# Fitting a minibinder to a ciliate PDZ domain-containing protein

The site on this target mixes acidic and basic side chains with small nonpolar patches, spread over strands and loops. A binder has to cover the greasy parts while coping with charges of both signs close by. The target is a PDZ domain-containing protein from Strombidinopsis acuminata, possibly just one domain of it, and the binder is an 82-residue miniprotein.

Target sequence: MGAACCAGEDGGGGAQLSELKAAPPEKIDYGQEAEQTSEYTMVIDFRLPDGSCQKSSFTRRPLGLDIDKKMPMTTMRVRDGSAGQAAGVEVGWVIEAIQGQSIEGMDFKDAYEVLKKASADLAEQSP

Starting binder: NNHAGYGFPYGKLSSAVIERALDRFAAALRLFRAEPFSRSERFRRLEEIYRDAARLVTTPEEREDLDDIRIFFVRLVLAMPQ

All structures and changes in binding here are computed, not measured. Each trial makes one or more substitutions in the binder and is compared with the running best, initially the starting design.

## The binder's loop and helix 3

Q: Should Gly11→Ala go into the next round of design?

A: It is optional; predicted binding seems unaffected. This binder loop position makes no steady contact with the target as either residue, so the added methyl group has no obvious partner. Gly11 stays.

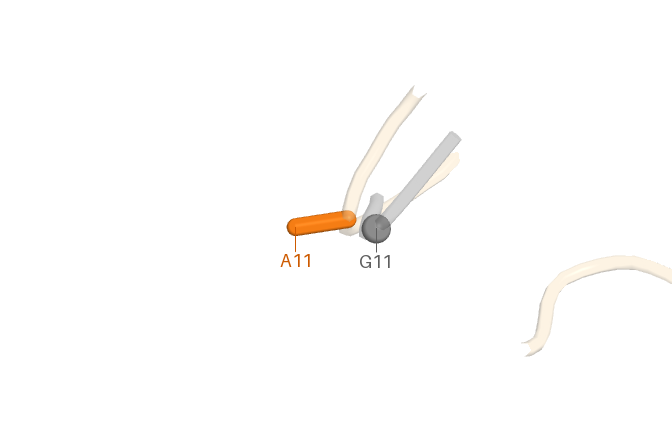
Gly11→Ala with the binders superimposed and no target residue near enough to draw; close-ups show old side chains in gray, new ones in orange and target residues in blue. Throughout, dashed lines are the polar contacts of just the one model drawn; the text goes by what most predictions agree on, which may be fewer bonds.

Q: Good or bad for binding: Arg75→His?

A: Bad, by prediction. From helix 3, the binder's Arg75 forms a salt bridge with the target's Asp68, despite the like charge of the target's Lys70 nearby. The variant's placement is uncertain, but histidine, shorter and mostly neutral, probably cannot keep that bridge.

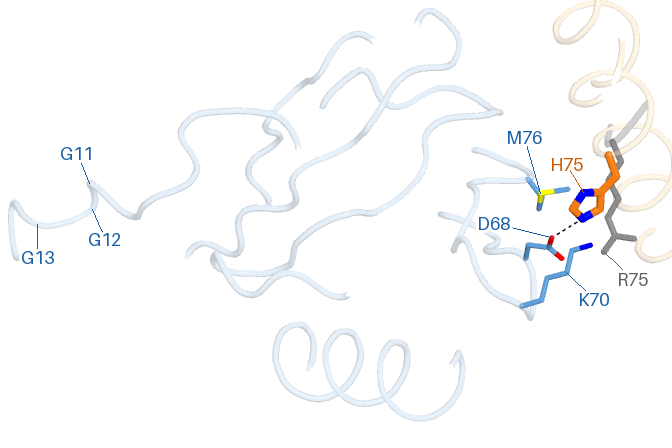
Arg75→His beside the target's Asp68, Lys70 and Met76.

Q: Should the Leu78→Phe variant bind worse than the running best?

A: Yes, it is expected to bind far worse. The binder's Leu78, in helix 3, rests against the target's Gly92. No dependable arrangement emerges with phenylalanine, whose rigid ring may be too bulky for so close an approach to the backbone.

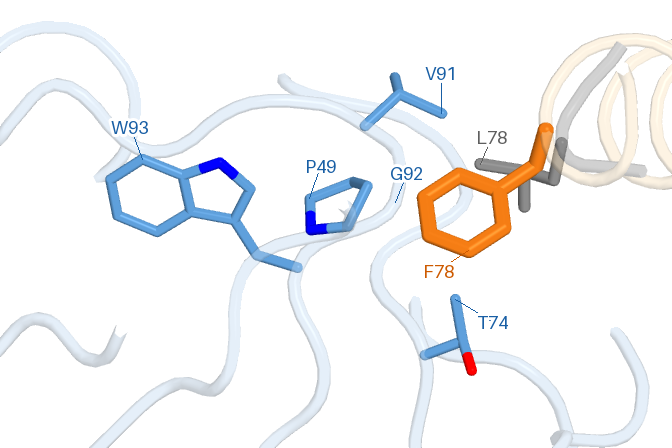
Leu78→Phe overlaid on the earlier pose, near the target's Val91, Gly92 and Trp93.

Q: Does Arg75→Glu belong in the next round?

A: No; it seems to undermine predicted binding severely, and the variant cannot be placed reliably. Glutamate would turn the attraction to the target's Asp68 into repulsion. Together with the histidine result, this suggests that pairing with Asp68 matters more than avoiding the target's Lys70.

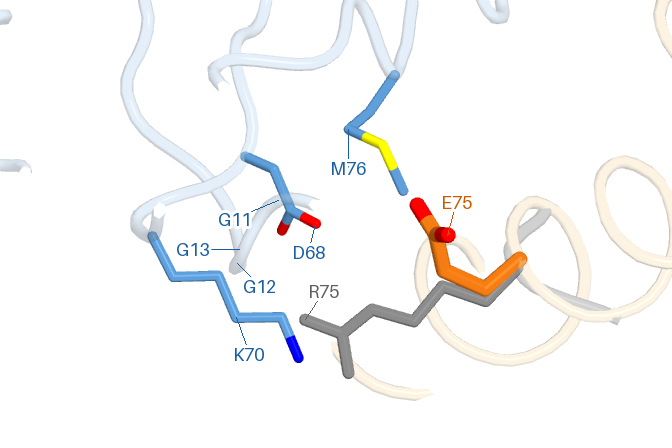
Arg75→Glu overlaid on the earlier pose, near the target's Asp68 and Lys70.

## The surface around the target's Met76 and Val91

Q: Good or bad for binding: Ser40→Ala, Phe43→Leu and Ile71→Asp together?

A: Bad, as modelled, and the binder's position becomes uncertain. In helix 2, Ser40 has no steady partner and Phe43 lies against the target's Val91; in helix 3, Ile71 touches the target's Met76. Aspartate would bring a negative charge near the target's Asp68, but no single substitution can be blamed.

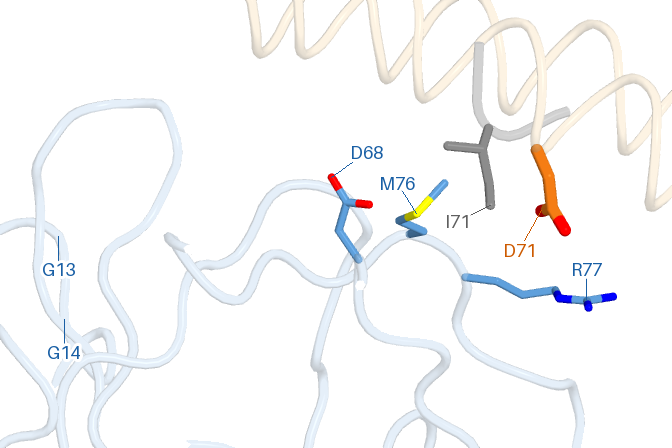
Ile71→Asp near the target's Asp68, Met76 and Arg77.

Q: Would Phe43→Gln, Arg70→Leu and Arg75→Tyr leave the binder worse off than the running best?

A: Yes, far worse in prediction, with no trustworthy pose. The binder's Arg70, in helix 3, hydrogen-bonds to the backbone of the target's Met76 and leans on its Arg77. Leucine cannot make that bond, tyrosine cannot form a salt bridge with the target's Asp68, and glutamine offers its Val91 a more polar partner. Any of these could contribute.

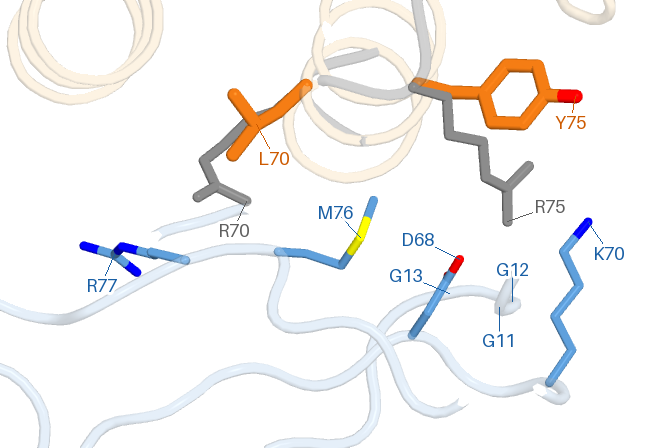
Arg75→Tyr and Arg70→Leu overlaid on the earlier pose, near the target's Asp68, Met76 and Arg77.

Q: Should Val74→Arg be carried forward?

A: No; predicted binding falls sharply. The binder's Val74, in helix 3, makes a compact nonpolar contact with the target's Met76. The variant finds no clear fit, plausibly because a long, charged side chain crowds this spot and approaches the target's positive Arg77.

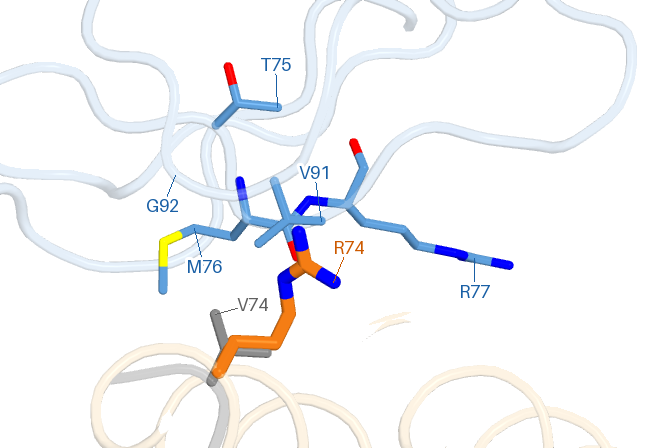
Val74→Arg overlaid on the earlier pose, near the target's Met76, Arg77 and Val91.

Q: Good or bad for binding: Leu13→Ala, Phe43→Thr and Ile71→Phe together?

A: Good, by prediction, and all three enter the running best. Binder loop position 13 has no steady contact before or after, and Thr43 still touches the target's Val91. Phe71 spreads across the target's Asp66, Asp68 and Met76, where isoleucine meets only Met76. That broader contact may help, though this trial cannot apportion the credit.

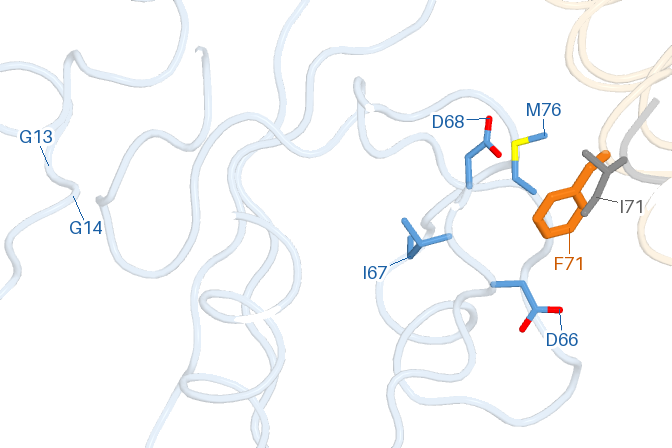
Ile71→Phe beside the target's Asp66, Asp68 and Met76.

## The target's Asp68 and Arg77

Q: Should the Phe71→Ser variant bind worse than the running best?

A: No, it is predicted to bind better and becomes the running best. Serine trades the ring's packing for a hydrogen bond to the target's Asp68. The binder's Arg70 now lies against the target's Met76, and its Arg75 gains hydrogen bonds to the target's Thr74 and Pro72 backbone, although its Tyr50 loses touch with the target's Arg77. A small hydroxyl group seems to suit the acidic neighbor and let the helix settle.

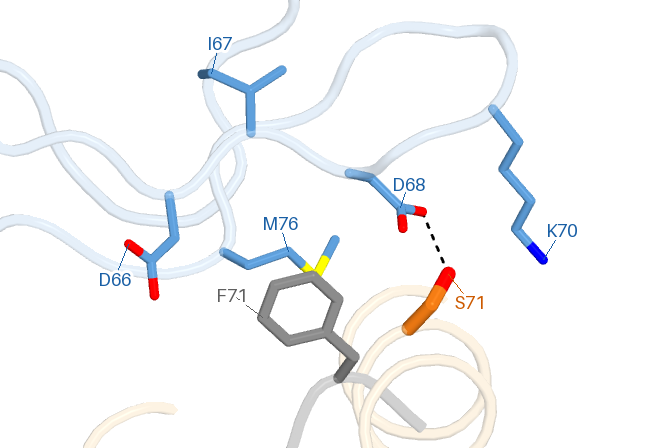
Phe71→Ser beside the target's Asp66, Asp68 and Met76.

Q: Should Glu47→Gln, Arg51→Asp and Ser71→Leu go into the next round?

A: No; together they seem to damage predicted binding badly, leaving the pose unresolved. In helix 2, the binder's Glu47 forms a salt bridge with the target's Arg77, while its Arg51 puts a like charge near that residue. Aspartate would remove the repulsion, but glutamine gives up the bridge and leucine cannot hydrogen-bond to the target's Asp68. Their separate effects are unknown.

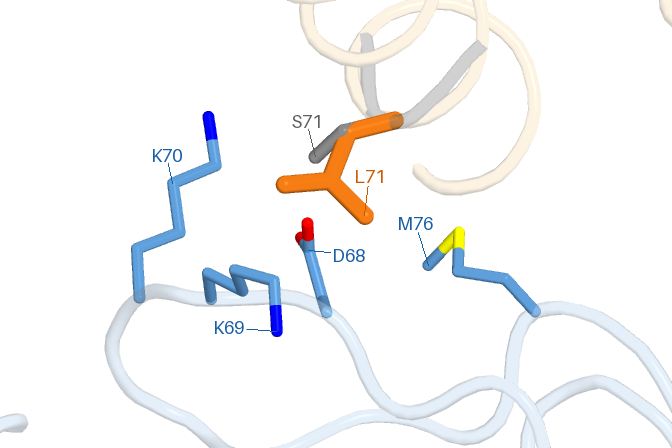
Ser71→Leu overlaid on the earlier pose, near the target's Asp68, Lys70 and Met76.

Q: Good or bad for binding: Ser71→Ile?

A: Very bad, as computed. Restoring the original isoleucine exchanges the hydrogen bond to the target's Asp68 for contact with its Met76. The binder's Arg70 also loses a salt bridge to the target's Asp66 and its contact with Met76, and the binder's Arg75 loses the bond to the target's Pro72 backbone. Serine apparently supports a network that extends beyond its own bond.

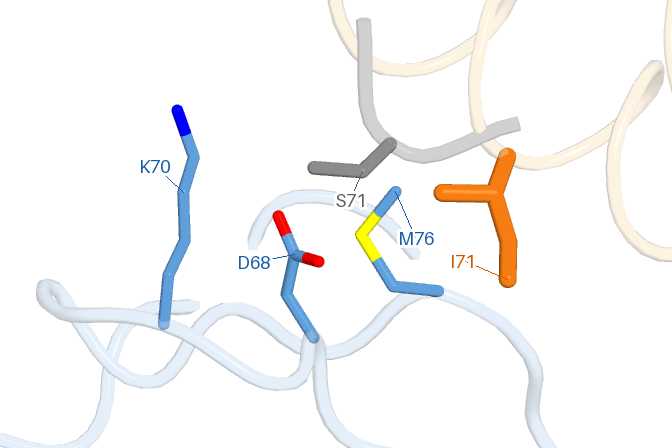
Ser71→Ile beside the target's Asp68, Lys70 and Met76.

Q: Is the Arg51→Glu variant likely to bind worse than the running best?

A: No, it is expected to bind better, and Glu51 is kept. Reversing the charge converts a repulsion from the target's Arg77 into a salt bridge. The binder's Arg51 pairs with the target's Asp80 in the starting design, but no longer does in the design being changed here, so the swap probably sacrifices little.

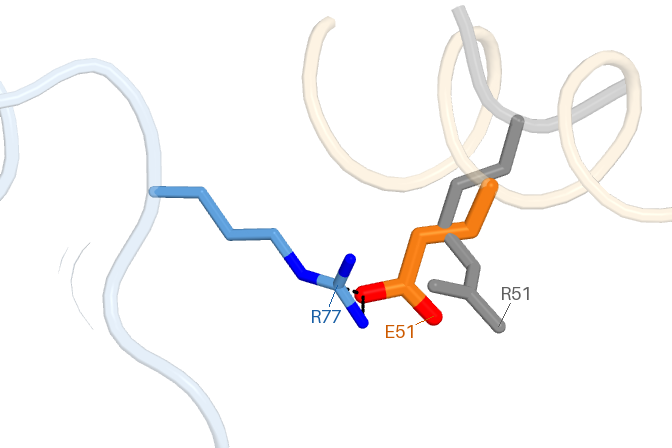
Arg51→Glu beside the target's Arg77.

Q: Does Glu51→Tyr earn a place in the next round?

A: No; it seems to weaken predicted binding. Tyrosine hydrogen-bonds to the target's Arg77 and lies against it, but the salt bridge is gone. An opposite charge appears to be worth more here than a neutral ring.

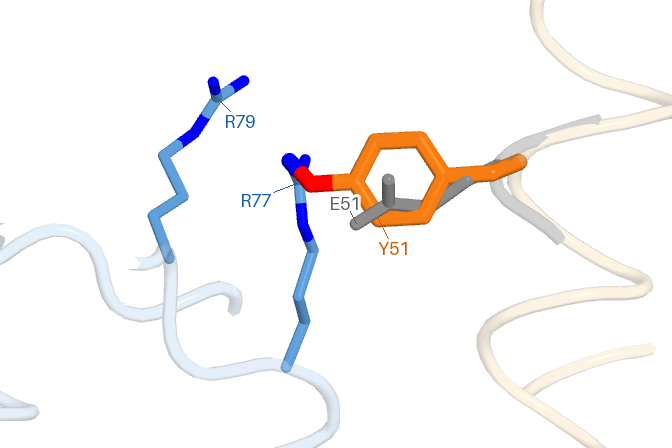
Glu51→Tyr near the target's Arg77 and Arg79.

## Helix 2, the loop and helix 3 across the site

Q: Good or bad for binding: Arg39→Val?

A: Bad, according to the prediction. The binder's Arg39, in helix 2, reaches the target's Pro49, whereas valine makes no steady contact. The cost could come from that loss or from valine's poor suitability for an exposed helical position.

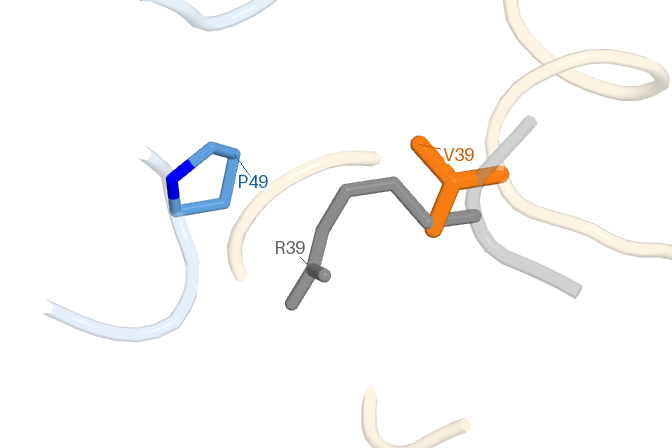
Arg39→Val near the target's Pro49.

Q: Should the Lys12→Leu variant bind worse than the running best?

A: Yes, far worse as modelled, with no convincing placement. The binder's Lys12 sits in a loop and has no steady target partner, so the contacts do not explain this result.

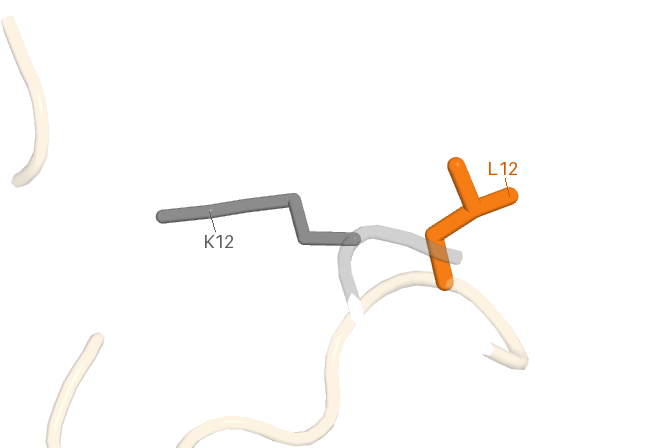
Lys12→Leu overlaid on the earlier pose, with no target residue near enough to draw.

Q: Should Ala4→Asp, Ser71→Trp and Val74→Leu be taken forward together?

A: No; predicted binding drops steeply and the pose is in doubt. The binder's Ala4 is a loop residue without steady target contact. Tryptophan replaces the small hydroxyl bonded to the target's Asp68, and leucine enlarges the side chain against its Met76. Crowding along helix 3 is plausible, but no substitution is isolated.

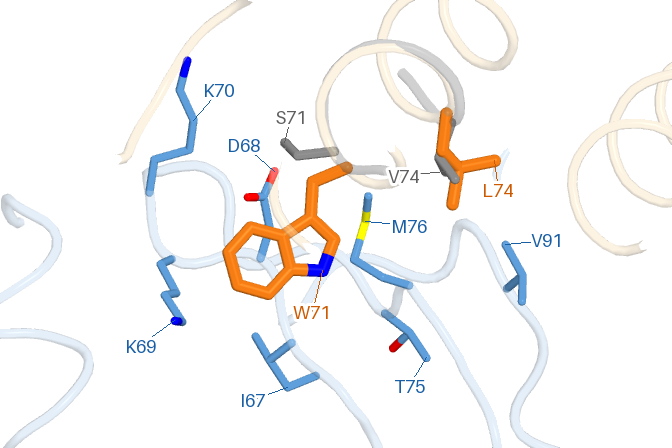
Ser71→Trp and Val74→Leu near the target's Asp68, Met76 and Val91.

Q: Good or bad for binding: Thr43→Phe?

A: Good, by prediction, so the original phenylalanine rejoins the running best. Both residues touch the target's Val91, but the larger, nonpolar ring probably covers it better. The gain comes even though the binder's Arg39 eases away from the target's Pro49 and its Arg75 stops packing against the target's Lys70. Thr43 may therefore have been a passenger in the earlier triple substitution.

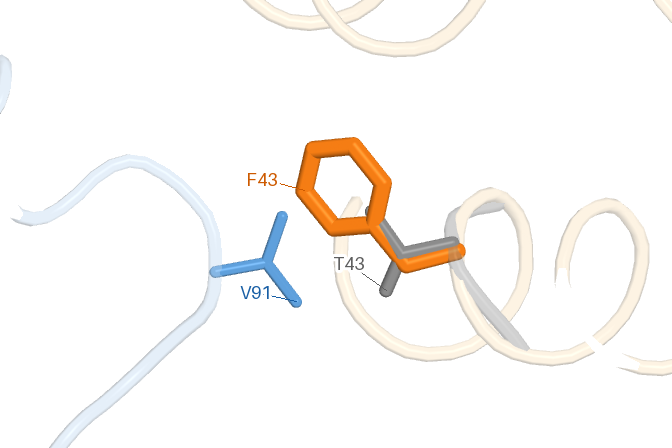
Thr43→Phe beside the target's Val91, with the old binder superimposed on the new pose.

Q: Would Glu47→Tyr, Val74→Leu and Leu78→Gln together bind worse than the running best?

A: Yes, they are predicted to do far worse, and no reliable complex emerges. Tyrosine cannot keep the salt bridge to the target's Arg77, leucine adds bulk at its Met76, and glutamine puts a polar group against its Gly92. The loss cannot be pinned on one of them.

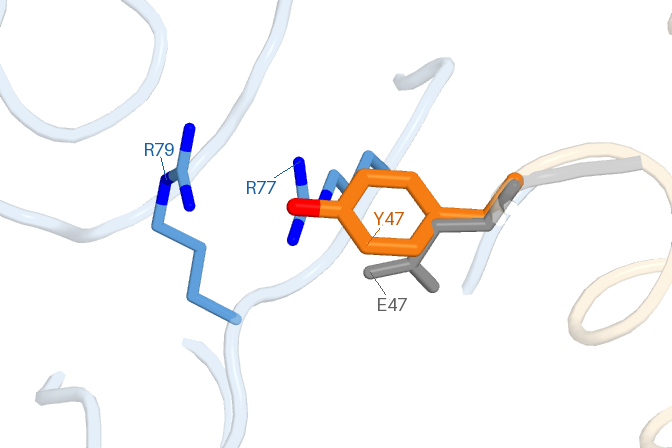
Glu47→Tyr overlaid on the earlier pose, near the target's Arg77 and Arg79.

Q: Should Arg39→Gln go into the next round?

A: It is optional; predicted binding is about the same, and Arg39 stays. By now the arginine only grazes the target's Pro49, so glutamine, with no steady contact, gives up little. Glutamine also suits a helix better than valine does, though the two are tested in different backgrounds.

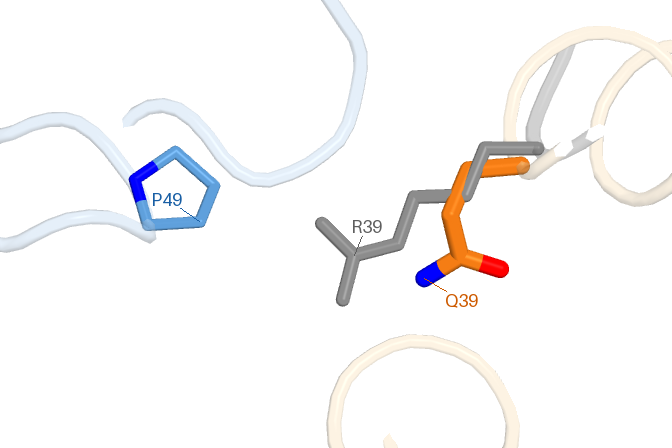
Arg39→Gln near the target's Pro49.

## The interface as a whole

The best design overall is the one obtained with Thr43→Phe. It differs from the start by Leu13→Ala, Arg51→Glu and Ile71→Ser, is predicted to bind far better, and has a confidently modelled interface.

Final binder: NNHAGYGFPYGKASSAVIERALDRFAAALRLFRAEPFSRSERFRRLEEIYEDAARLVTTPEEREDLDDIRSFFVRLVLAMPQ

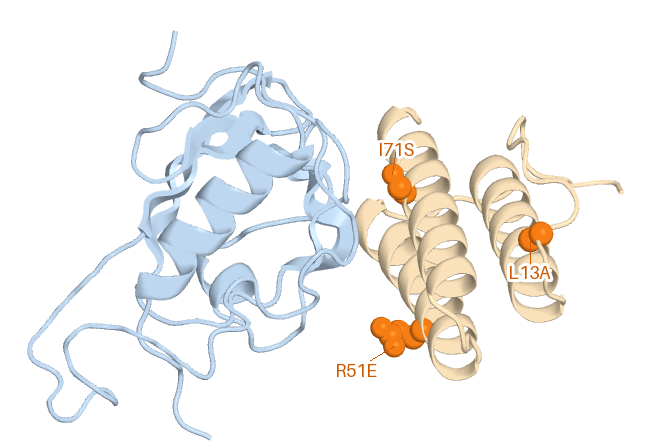
The final complex, with the target in pale blue, the binder in pale orange and side chains that differ from the start as orange spheres.

Q: What does this target want from a binder?

A: The predictions favor nonpolar contacts of the right size, flanked by matched charges. On the binder, that means an aromatic Phe43 against the target's Val91, a compact Val74 against its Met76 and an aliphatic Leu78 against its Gly92. In helix 2, acidic Glu47 and Glu51 both pair with the target's Arg77.

In helix 3, they favor a small, neutral hydrogen-bond donor, Ser71, facing the target's Asp68. Beside it, the binder's Arg75 bridges to Asp68 and bonds to the target's Thr74 and Pro72 backbone. The binder's Arg70 and Asp67 pair with the target's Asp66 and Lys69 respectively, though neither is tested alone.

The predictions argue against histidine or glutamate at binder position 75, a large nonpolar group at 71, arginine at 74, phenylalanine at 78, and a positive or neutral replacement for Glu51. They also disfavor valine at 39 and leucine at 12, the latter a reminder that a position without target contacts is not necessarily free to change.